Interviewer: The target is a recombinase family protein from Bacillales, possibly a single domain of it: MNCVAYVRTANKKNKEANLLKQTEMIKAFIEEKNWQLDSVYTDTGSGINMNKNLHRMIEDAQQEKFDVIVAIDPSRILRNSDLSSVIGKLHEENKVHIITVDKRVDTLLKDDITL

The starting binder is a nanobody: EVQLLESGGGLVQPGGSLRLSCAASGFTVGDSLMSWVRQAPGKGPEWVSGIPKGSDTTYYADSVQGRFTISRDNSKNTLYLQMNSLRAEDTAVYYCARTAKVYPPPGKDSVHILSRGQGTLVTVSS

Modelled complex:
């Protein structure tokens, strides 16, 4: 499985360290599954406003450039309702899967967790 | 298991050339963004050059542009760095790395190191 990481922090003071910590947690999670981390998409901010690299990631998913999006928890990806709807449609079209390290979302196994 | 083994380092005079090699196993070099990263004594790591998966497009740090050439041979699963016109400031341990591209928005390509070898020492001295 080719995976991408989405990482985001609202913390301006320690943003680089926070983003790196998320990336390392996601890398460890992917490596435990024997999957490949291809790219890391990074944003700063609350997740409600302009998320340039979340948009870029969605565009790349539409082009089927990777199989799985991995985030620490659902709030990294799903705080913008318009973008979460687009991600849900891509999943319904079998273009992408979403997994969170905290296991609240796992579209490969079972869809018991509500967005 | 992913393994990367660098070779080809050594002592060379300023203006000289070296070719570094990196033998890879546990993954296919053509399927990853491969990079050379160097670390001079007492300094942090510095990205030197990269070659994306599935592409012949090559990228270089400004400090090495025009002097260094990255390449790979997918049939041998091997990455190369040809270093010409070497300078004293090129003295460093050079690492072959499998890397993931990081998308920070403001005009900067950066990479996250996924795995790297033990490195090969390049010393440029008269």
């Amino acid at each position: 499985m080719n995976c991408v990481a989405y990482v985001r922090t609202a913390n301006k003071k320690n943003k680089e360290a926070n983003l790196l910590k998320q990336t390392e947690m996601i890398k460890a999670f992917i490596e435990e599954k024997n999957w490949q981390l291809d790219s890391v998409y990074t944003d700063t901010g609350s997740g409600i406003n302009m998320n340039k690299n979340l948009h870029r990631m969605i565009e790349d998913a539409q082009q089927e450039k990777f199989d799985v999006i991995v985030a620490i928890d659902p709030s990294r990806i799903l705080r913008n309702s318009d973008l979460s709807s687009v991600i849900g449609k891509l999943h319904e079209e079998n273009k992408v899967h979403i997994i969170t390290v905290d296991k609240r979302v796992d579209t490969l196994l079972k869809d018991d967790i509500t967005l | 298991e992913v393994q990367l083994l660098e070779s080809g380092g050594g002592l060379v005079q300023p203006g000289g050339s070296l070719r570094l090699s990196c033998a890879a196993s546990g993954f296919t070099v053509g399927d990853s963004l491969m990079s050379w990263v160097r670390q001079a004594p007492g300094k942090g790591p510095e990205w030197v050059s990269g070659i994306p998966k599935g592409s012949d497009t090559t990228y270089y740090a400004d400090s090495v542009q025009g002097r260094f050439t990255i390449s790979r041979d997918n049939s041998k699963n091997t990455l190369y760095l040809q270093m010409n016109s070497l300078r004293a400031e090129d003295t460093a341990v050079y690492y072959c790395a499998r890397t993931a591209k990081v998308y920070p928005p403001p005009g900067k390509d950066s990479v996250h190191i996924l795995s790297r070898g033990q490195g090969t020492l390049v010393t440029v001295s008269s």

Where do they meet?

Designer: The structures and binding effects here are all computer predictions, not measurements. Numbering runs sequentially along each chain, without an antibody scheme.

The binder's CDR3 lies along a target strand, where its Lys101 and Tyr103 form backbone hydrogen bonds with target Val40. Binder His112 and Leu114 rest against a helix bearing target Thr23, Glu24 and Lys27. In CDR2, Lys53 forms a salt bridge with target Asp38.

Interviewer: What happens in CDR3 with leucine in place of Val102 and phenylalanine in place of Tyr103?

Designer: The design scores below the start, which remains the current lead. Val102 grazes target Val40 and Thr42, while Tyr103 lies against target Ser39, Tyr41 and Arg56. The edited binder cannot be placed reliably, so the contacts don't reveal whether the added bulk or the missing hydroxyl matters.

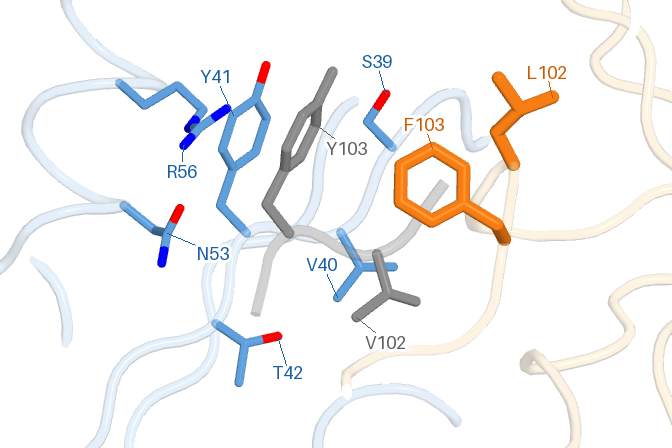
Leucine in place of Val102 and phenylalanine in place of Tyr103, overlaid on the earlier pose, with old side chains gray, new ones orange and target residues, including Val40, Tyr41 and Arg56, blue. Each close-up shows one of several predicted models, with close polar atoms joined by dashes; the description keeps to bonds found in a majority of the models.

Interviewer: And glycine in place of Pro104?

Designer: The predicted effect is strongly positive, and this becomes the current lead. Proline only brushes target Asn53, whereas glycine hydrogen-bonds to it through the backbone. Removing proline's ring frees an amide hydrogen and allows more backbone angles, which probably helps the loop settle.

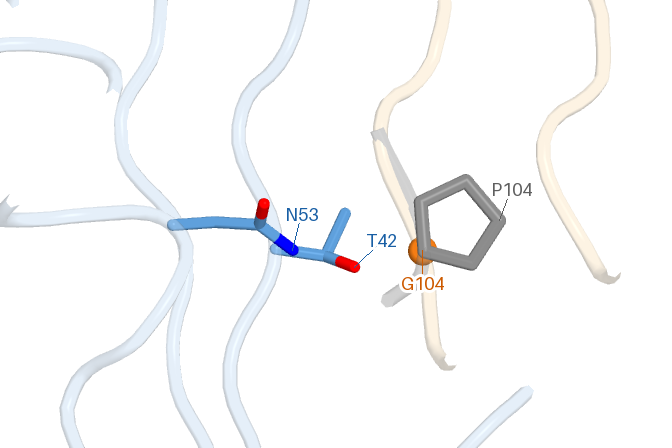
Glycine in place of Pro104, near target Thr42 and Asn53.

Interviewer: In CDR1, what about glycine in place of Asp31 with lysine in place of Ser32?

Designer: The pair is expected to hurt. Position 31 stays in faint contact with target Gln36, but Ser32's hydrogen bond to that residue gives way to a lysine that merely skims target Gln36 and Leu37. The lost bond may be responsible, though neither edit is isolated.

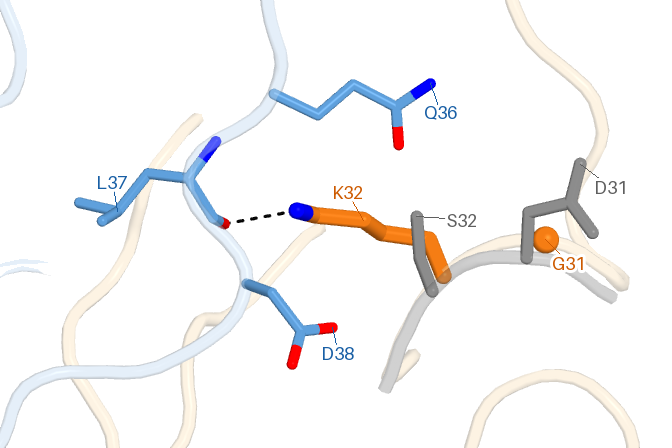
Glycine in place of Asp31 and lysine in place of Ser32, near target Gln36, Leu37 and Asp38.

Interviewer: How does arginine in place of Asp31 fare?

Designer: It is inferior by the score. Its backbone hydrogen-bonds to target Gln36, which aspartate hardly reaches in the current lead, so the contacts don't explain the decline.

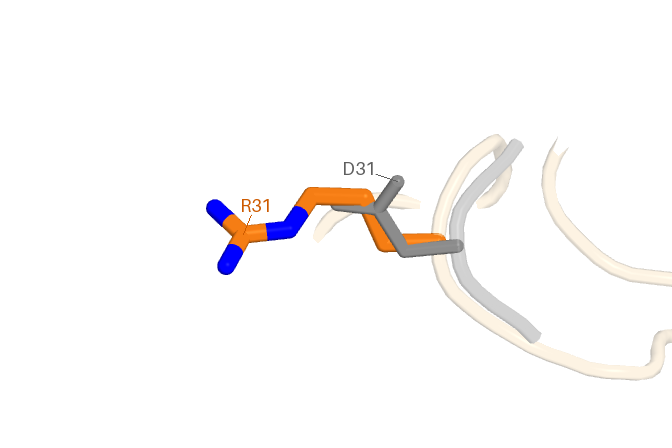
Arginine in place of Asp31, with no target residue close enough to draw.

Interviewer: Suppose we have leucine in place of Val102 and histidine in place of Gly104?

Designer: That design scores far below the current lead. Val102 had packed against target Val40 and Gly104 had bonded to target Asn53; now no dependable binding arrangement emerges. Both edits add bulk and could crowd the loop, but their effects can't be separated.

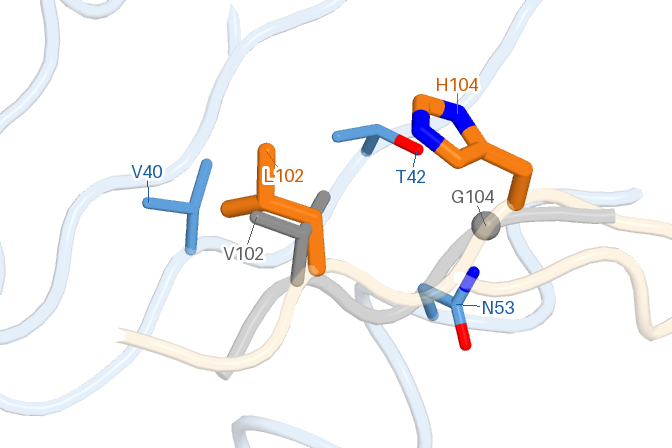
Leucine in place of Val102 and histidine in place of Gly104, overlaid on the earlier pose beside target Val40, Thr42 and Asn53.

Interviewer: What does leucine in place of His112 do?

Designer: The predicted effect is about neutral, and the current lead keeps histidine. His112 sits against target Thr23 and Glu24 and hydrogen-bonds to the glutamate. Leucine makes only light contact with those and with target Lys27, Leu37 and Val40, and binder Leu114 loses its backbone bond to Lys27. Apparently those bonds are dispensable here.

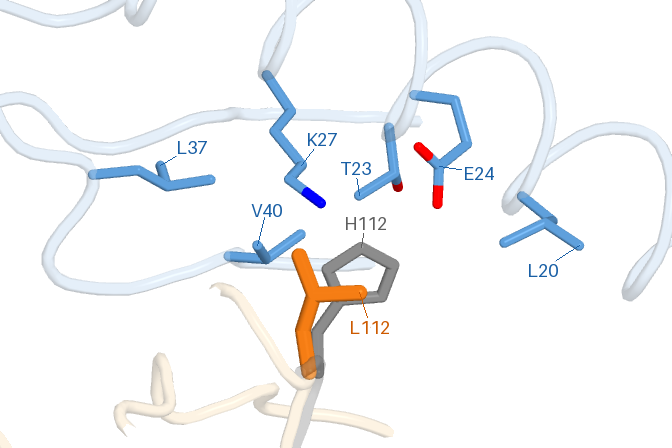
Leucine in place of His112, with target residues including Thr23, Glu24 and Lys27.

Interviewer: And histidine in place of Leu114?

Designer: It is predicted to weaken binding. Both residues pack against target Lys27 and Leu37, but histidine trades the backbone bond to Lys27 for a hydrogen bond to Leu37's backbone. Elsewhere, binder Lys53 gains a hydrogen bond to target Asn2, and binder His112 loses its packing against target Glu24. A nonpolar, aliphatic side chain may simply suit this patch better.

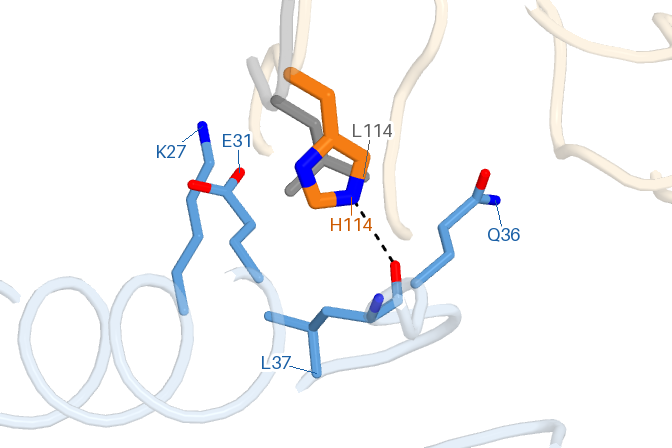
Histidine in place of Leu114, near target Lys27, Glu31, Gln36 and Leu37.

Interviewer: What about tyrosine in place of Leu114?

Designer: The predicted effect is strongly negative. Leucine fits against target Lys27 and Leu37, while the tyrosine design has no trustworthy pose. The ring may be too large for the space between helix and loop.

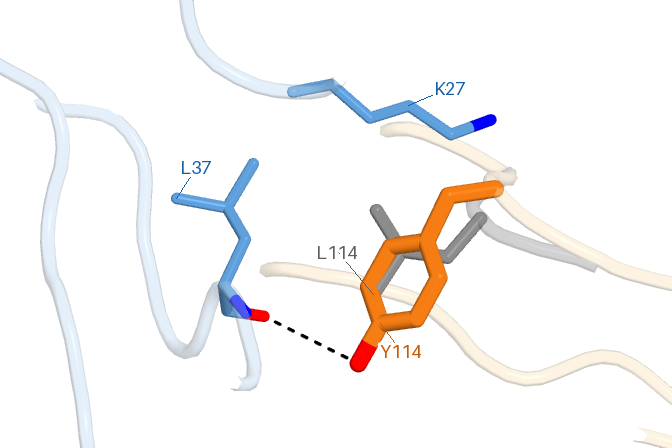
Tyrosine in place of Leu114, beside target Lys27 and Leu37.

Interviewer: How about valine in place of Ala100?

Designer: It is far inferior by the score. Alanine lightly touches the target from Leu37 through Val40, and with valine the binder's placement becomes uncertain. A branched side chain plausibly keeps the neighbouring backbones from pairing.

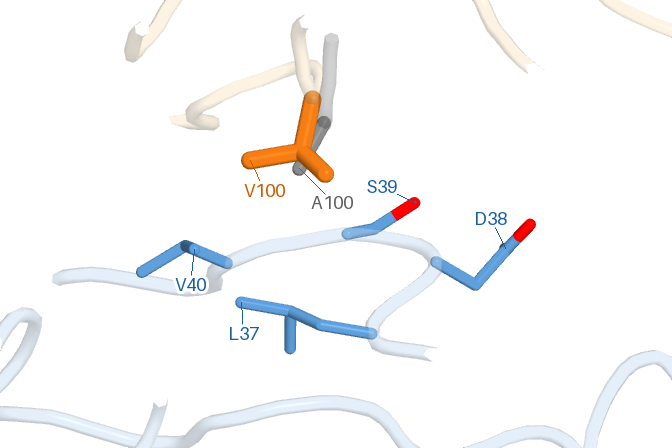
Valine in place of Ala100, alongside target Leu37 through Val40.

Interviewer: What comes of glutamate in place of Pro52, in CDR2, with leucine in place of Gly104?

Designer: Together they score below the current lead. Position 52 has no consistent target contact either way. Leu104 leans on target Thr42 instead of bonding to target Asn53, and binder Pro105 gains packing against target Thr42 and Asp43. That may be a poor exchange, or losing Pro52 may disturb CDR2.

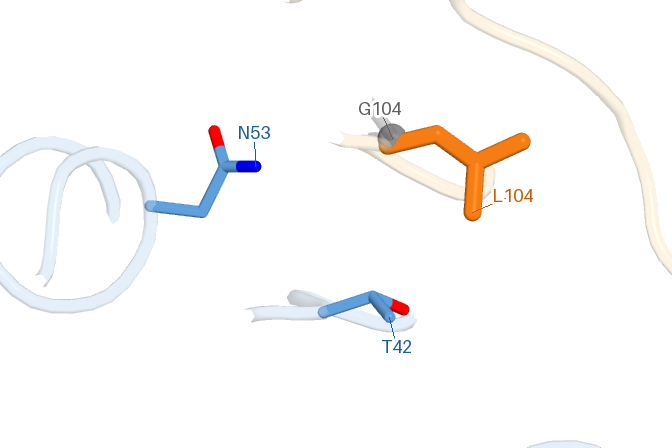
Leucine in place of Gly104, near target Thr42 and Asn53.

Interviewer: And serine in place of Pro106?

Designer: This is predicted to strengthen binding, so it joins Gly104 in the current lead. Proline grazes target Lys52, and serine has no lasting contact at all. However, binder Pro105 now settles against target Thr42, Asp43 and Thr44. The benefit seems indirect, with a more flexible position letting its neighbour pack.

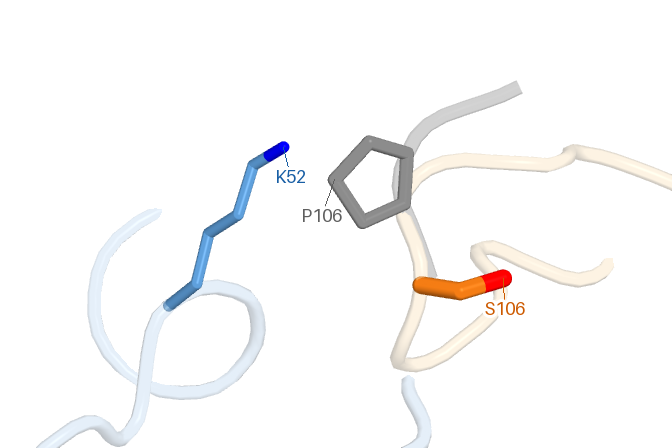
Serine in place of Pro106, with target Lys52.

Interviewer: Next door, what about leucine in place of Pro105?

Designer: The predicted effect is negative. Proline's packing is replaced by glancing contacts with target Glu16, Leu19 and Thr42. Binder Arg98 gains a salt bridge to target Glu31, and binder Gly104 a backbone bond to target Thr42. But backbone bonds vanish from binder Asp31 to target Gln36, and from binder Tyr103 and Gly104 to target Asn53. This proline probably helps set how the whole binder sits.

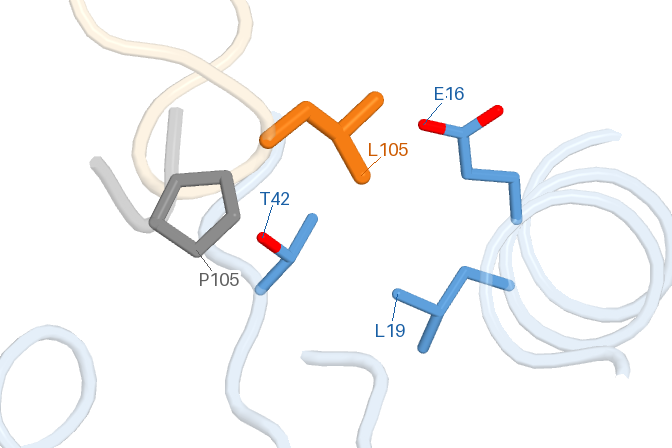
Leucine in place of Pro105, with the old binder overlaid on the new pose near target Glu16, Leu19 and Thr42.

Interviewer: What happens with serine in place of Asp31 and tyrosine in place of Ser32?

Designer: The design is superior by the score and becomes the current lead. Ser31 keeps the backbone bond that Asp31 by now makes to target Gln36, while Tyr32 packs against that glutamine instead of hydrogen-bonding as serine did. The ring's broad surface may help, but the credit belongs to the pair.

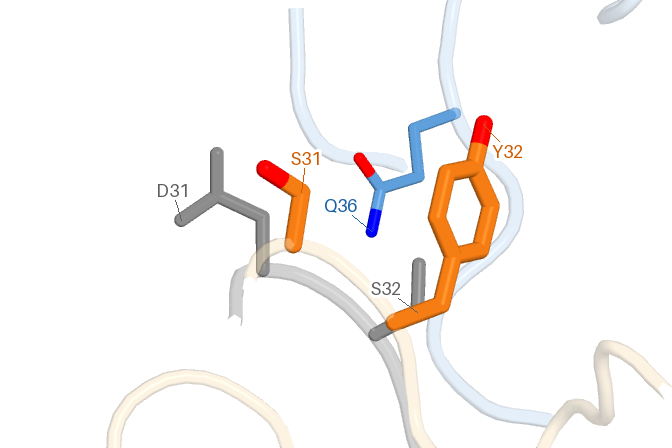
Serine in place of Asp31 and tyrosine in place of Ser32, beside target Gln36.

Interviewer: How does arginine in place of Tyr103 do?

Designer: It is expected to hurt badly. Tyrosine packs against target Tyr41 and Arg56 while its backbone bonds to target Val40, Thr42 and Asn53. Arginine yields no reliable pose, perhaps because it removes the ring and brings positive charge near Arg56.

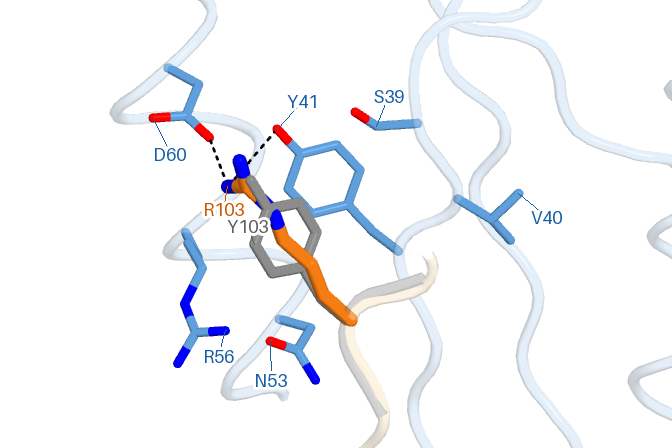
Arginine in place of Tyr103, with target residues including Tyr41, Asn53 and Arg56.

Interviewer: And arginine in place of His112?

Designer: That scores far below the current lead. Histidine's packing and hydrogen bond give way to faint contacts with target Leu20, Thr23 and Glu24, with no salt bridge to the glutamate. Since leucine loses the same interactions at no evident cost, arginine's length or charge is the likelier problem.

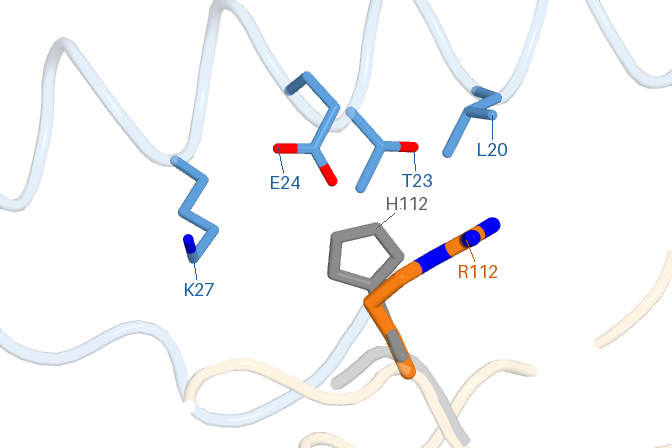
Arginine in place of His112, near target Leu20, Thr23, Glu24 and Lys27.

Interviewer: What about tryptophan in place of Leu114?

Designer: It is predicted to weaken binding greatly. Leucine's fit against target Lys27 and Leu37 is replaced by no convincing arrangement. Alongside histidine and tyrosine, this suggests that rings suit the position poorly, especially large ones.

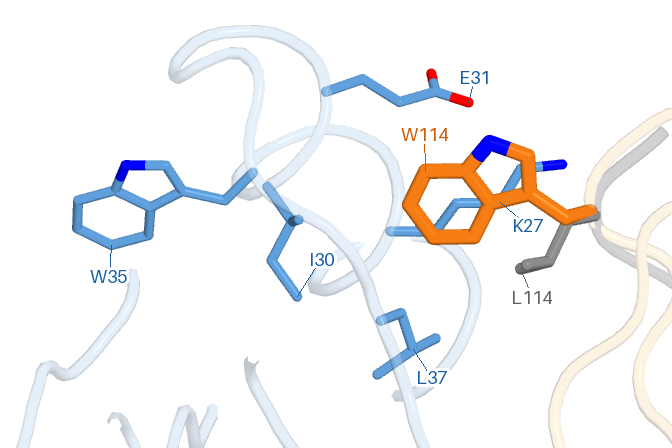
Tryptophan in place of Leu114, with target residues including Lys27, Ile30, Trp35 and Leu37.

Interviewer: And tryptophan in place of Lys101?

Designer: The design is inferior by the score, so lysine stays. Both residues pair their backbone with target Asp38 and Val40, leaving the result unexplained by contacts. Losing a positive charge near Asp38 is one possibility.

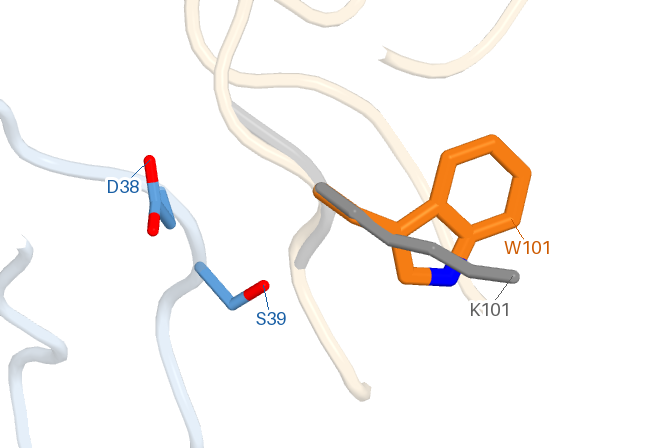
Tryptophan in place of Lys101, beside target Asp38 and Ser39.

Interviewer: Which design comes out best overall?

Designer: The one with serine in place of Asp31, tyrosine in place of Ser32, glycine in place of Pro104 and serine in place of Pro106. It scores far above the start, and its interface is predicted with confidence.

Its sequence is: EVQLLESGGGLVQPGGSLRLSCAASGFTVGSYLMSWVRQAPGKGPEWVSGIPKGSDTTYYADSVQGRFTISRDNSKNTLYLQMNSLRAEDTAVYYCARTAKVYGPSGKDSVHILSRGQGTLVTVSS

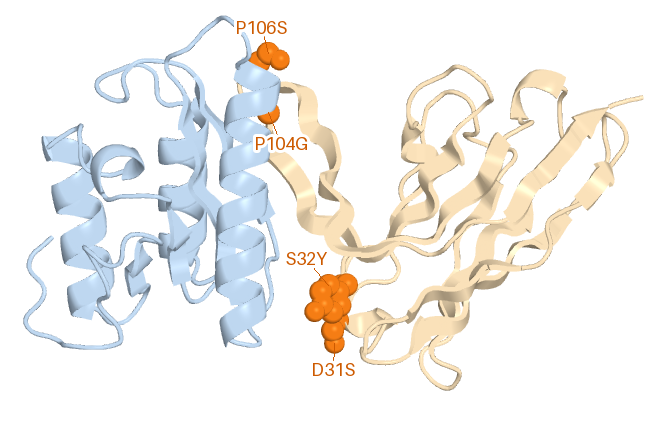
The whole final complex, with the target pale blue, the binder pale orange and side chains that differ from the start as orange spheres.

Interviewer: So what does this target want from a binder?

Designer: The predictions favor a CDR3 whose backbone pairs with target Asp38, Val40 and Thr42. On the binder, that goes with a small Ala100, lysine at 101, a compact Val102, and Tyr103 against target Tyr41 and Arg56. Prolines need judging individually: glycine at 104 and serine at 106 score above them, while Pro105 is worth keeping for its packing from target Thr42 to Thr44.

Around that core, the predictions favor aliphatic Leu114 against target Lys27 and Leu37, and histidine or leucine at 112 facing the helix. Binder Lys53 retains its salt bridge to target Asp38, and binder Ser31 and Tyr32 together suit target Gln36. The edits to avoid, as predicted, are valine at 100, tryptophan at 101, leucine at 105, aromatic rings at 114 and arginine at 31, 103 or 112. Extra bulk at 102 or 104 and lysine at 32 also look unfavorable, though that evidence comes from paired edits.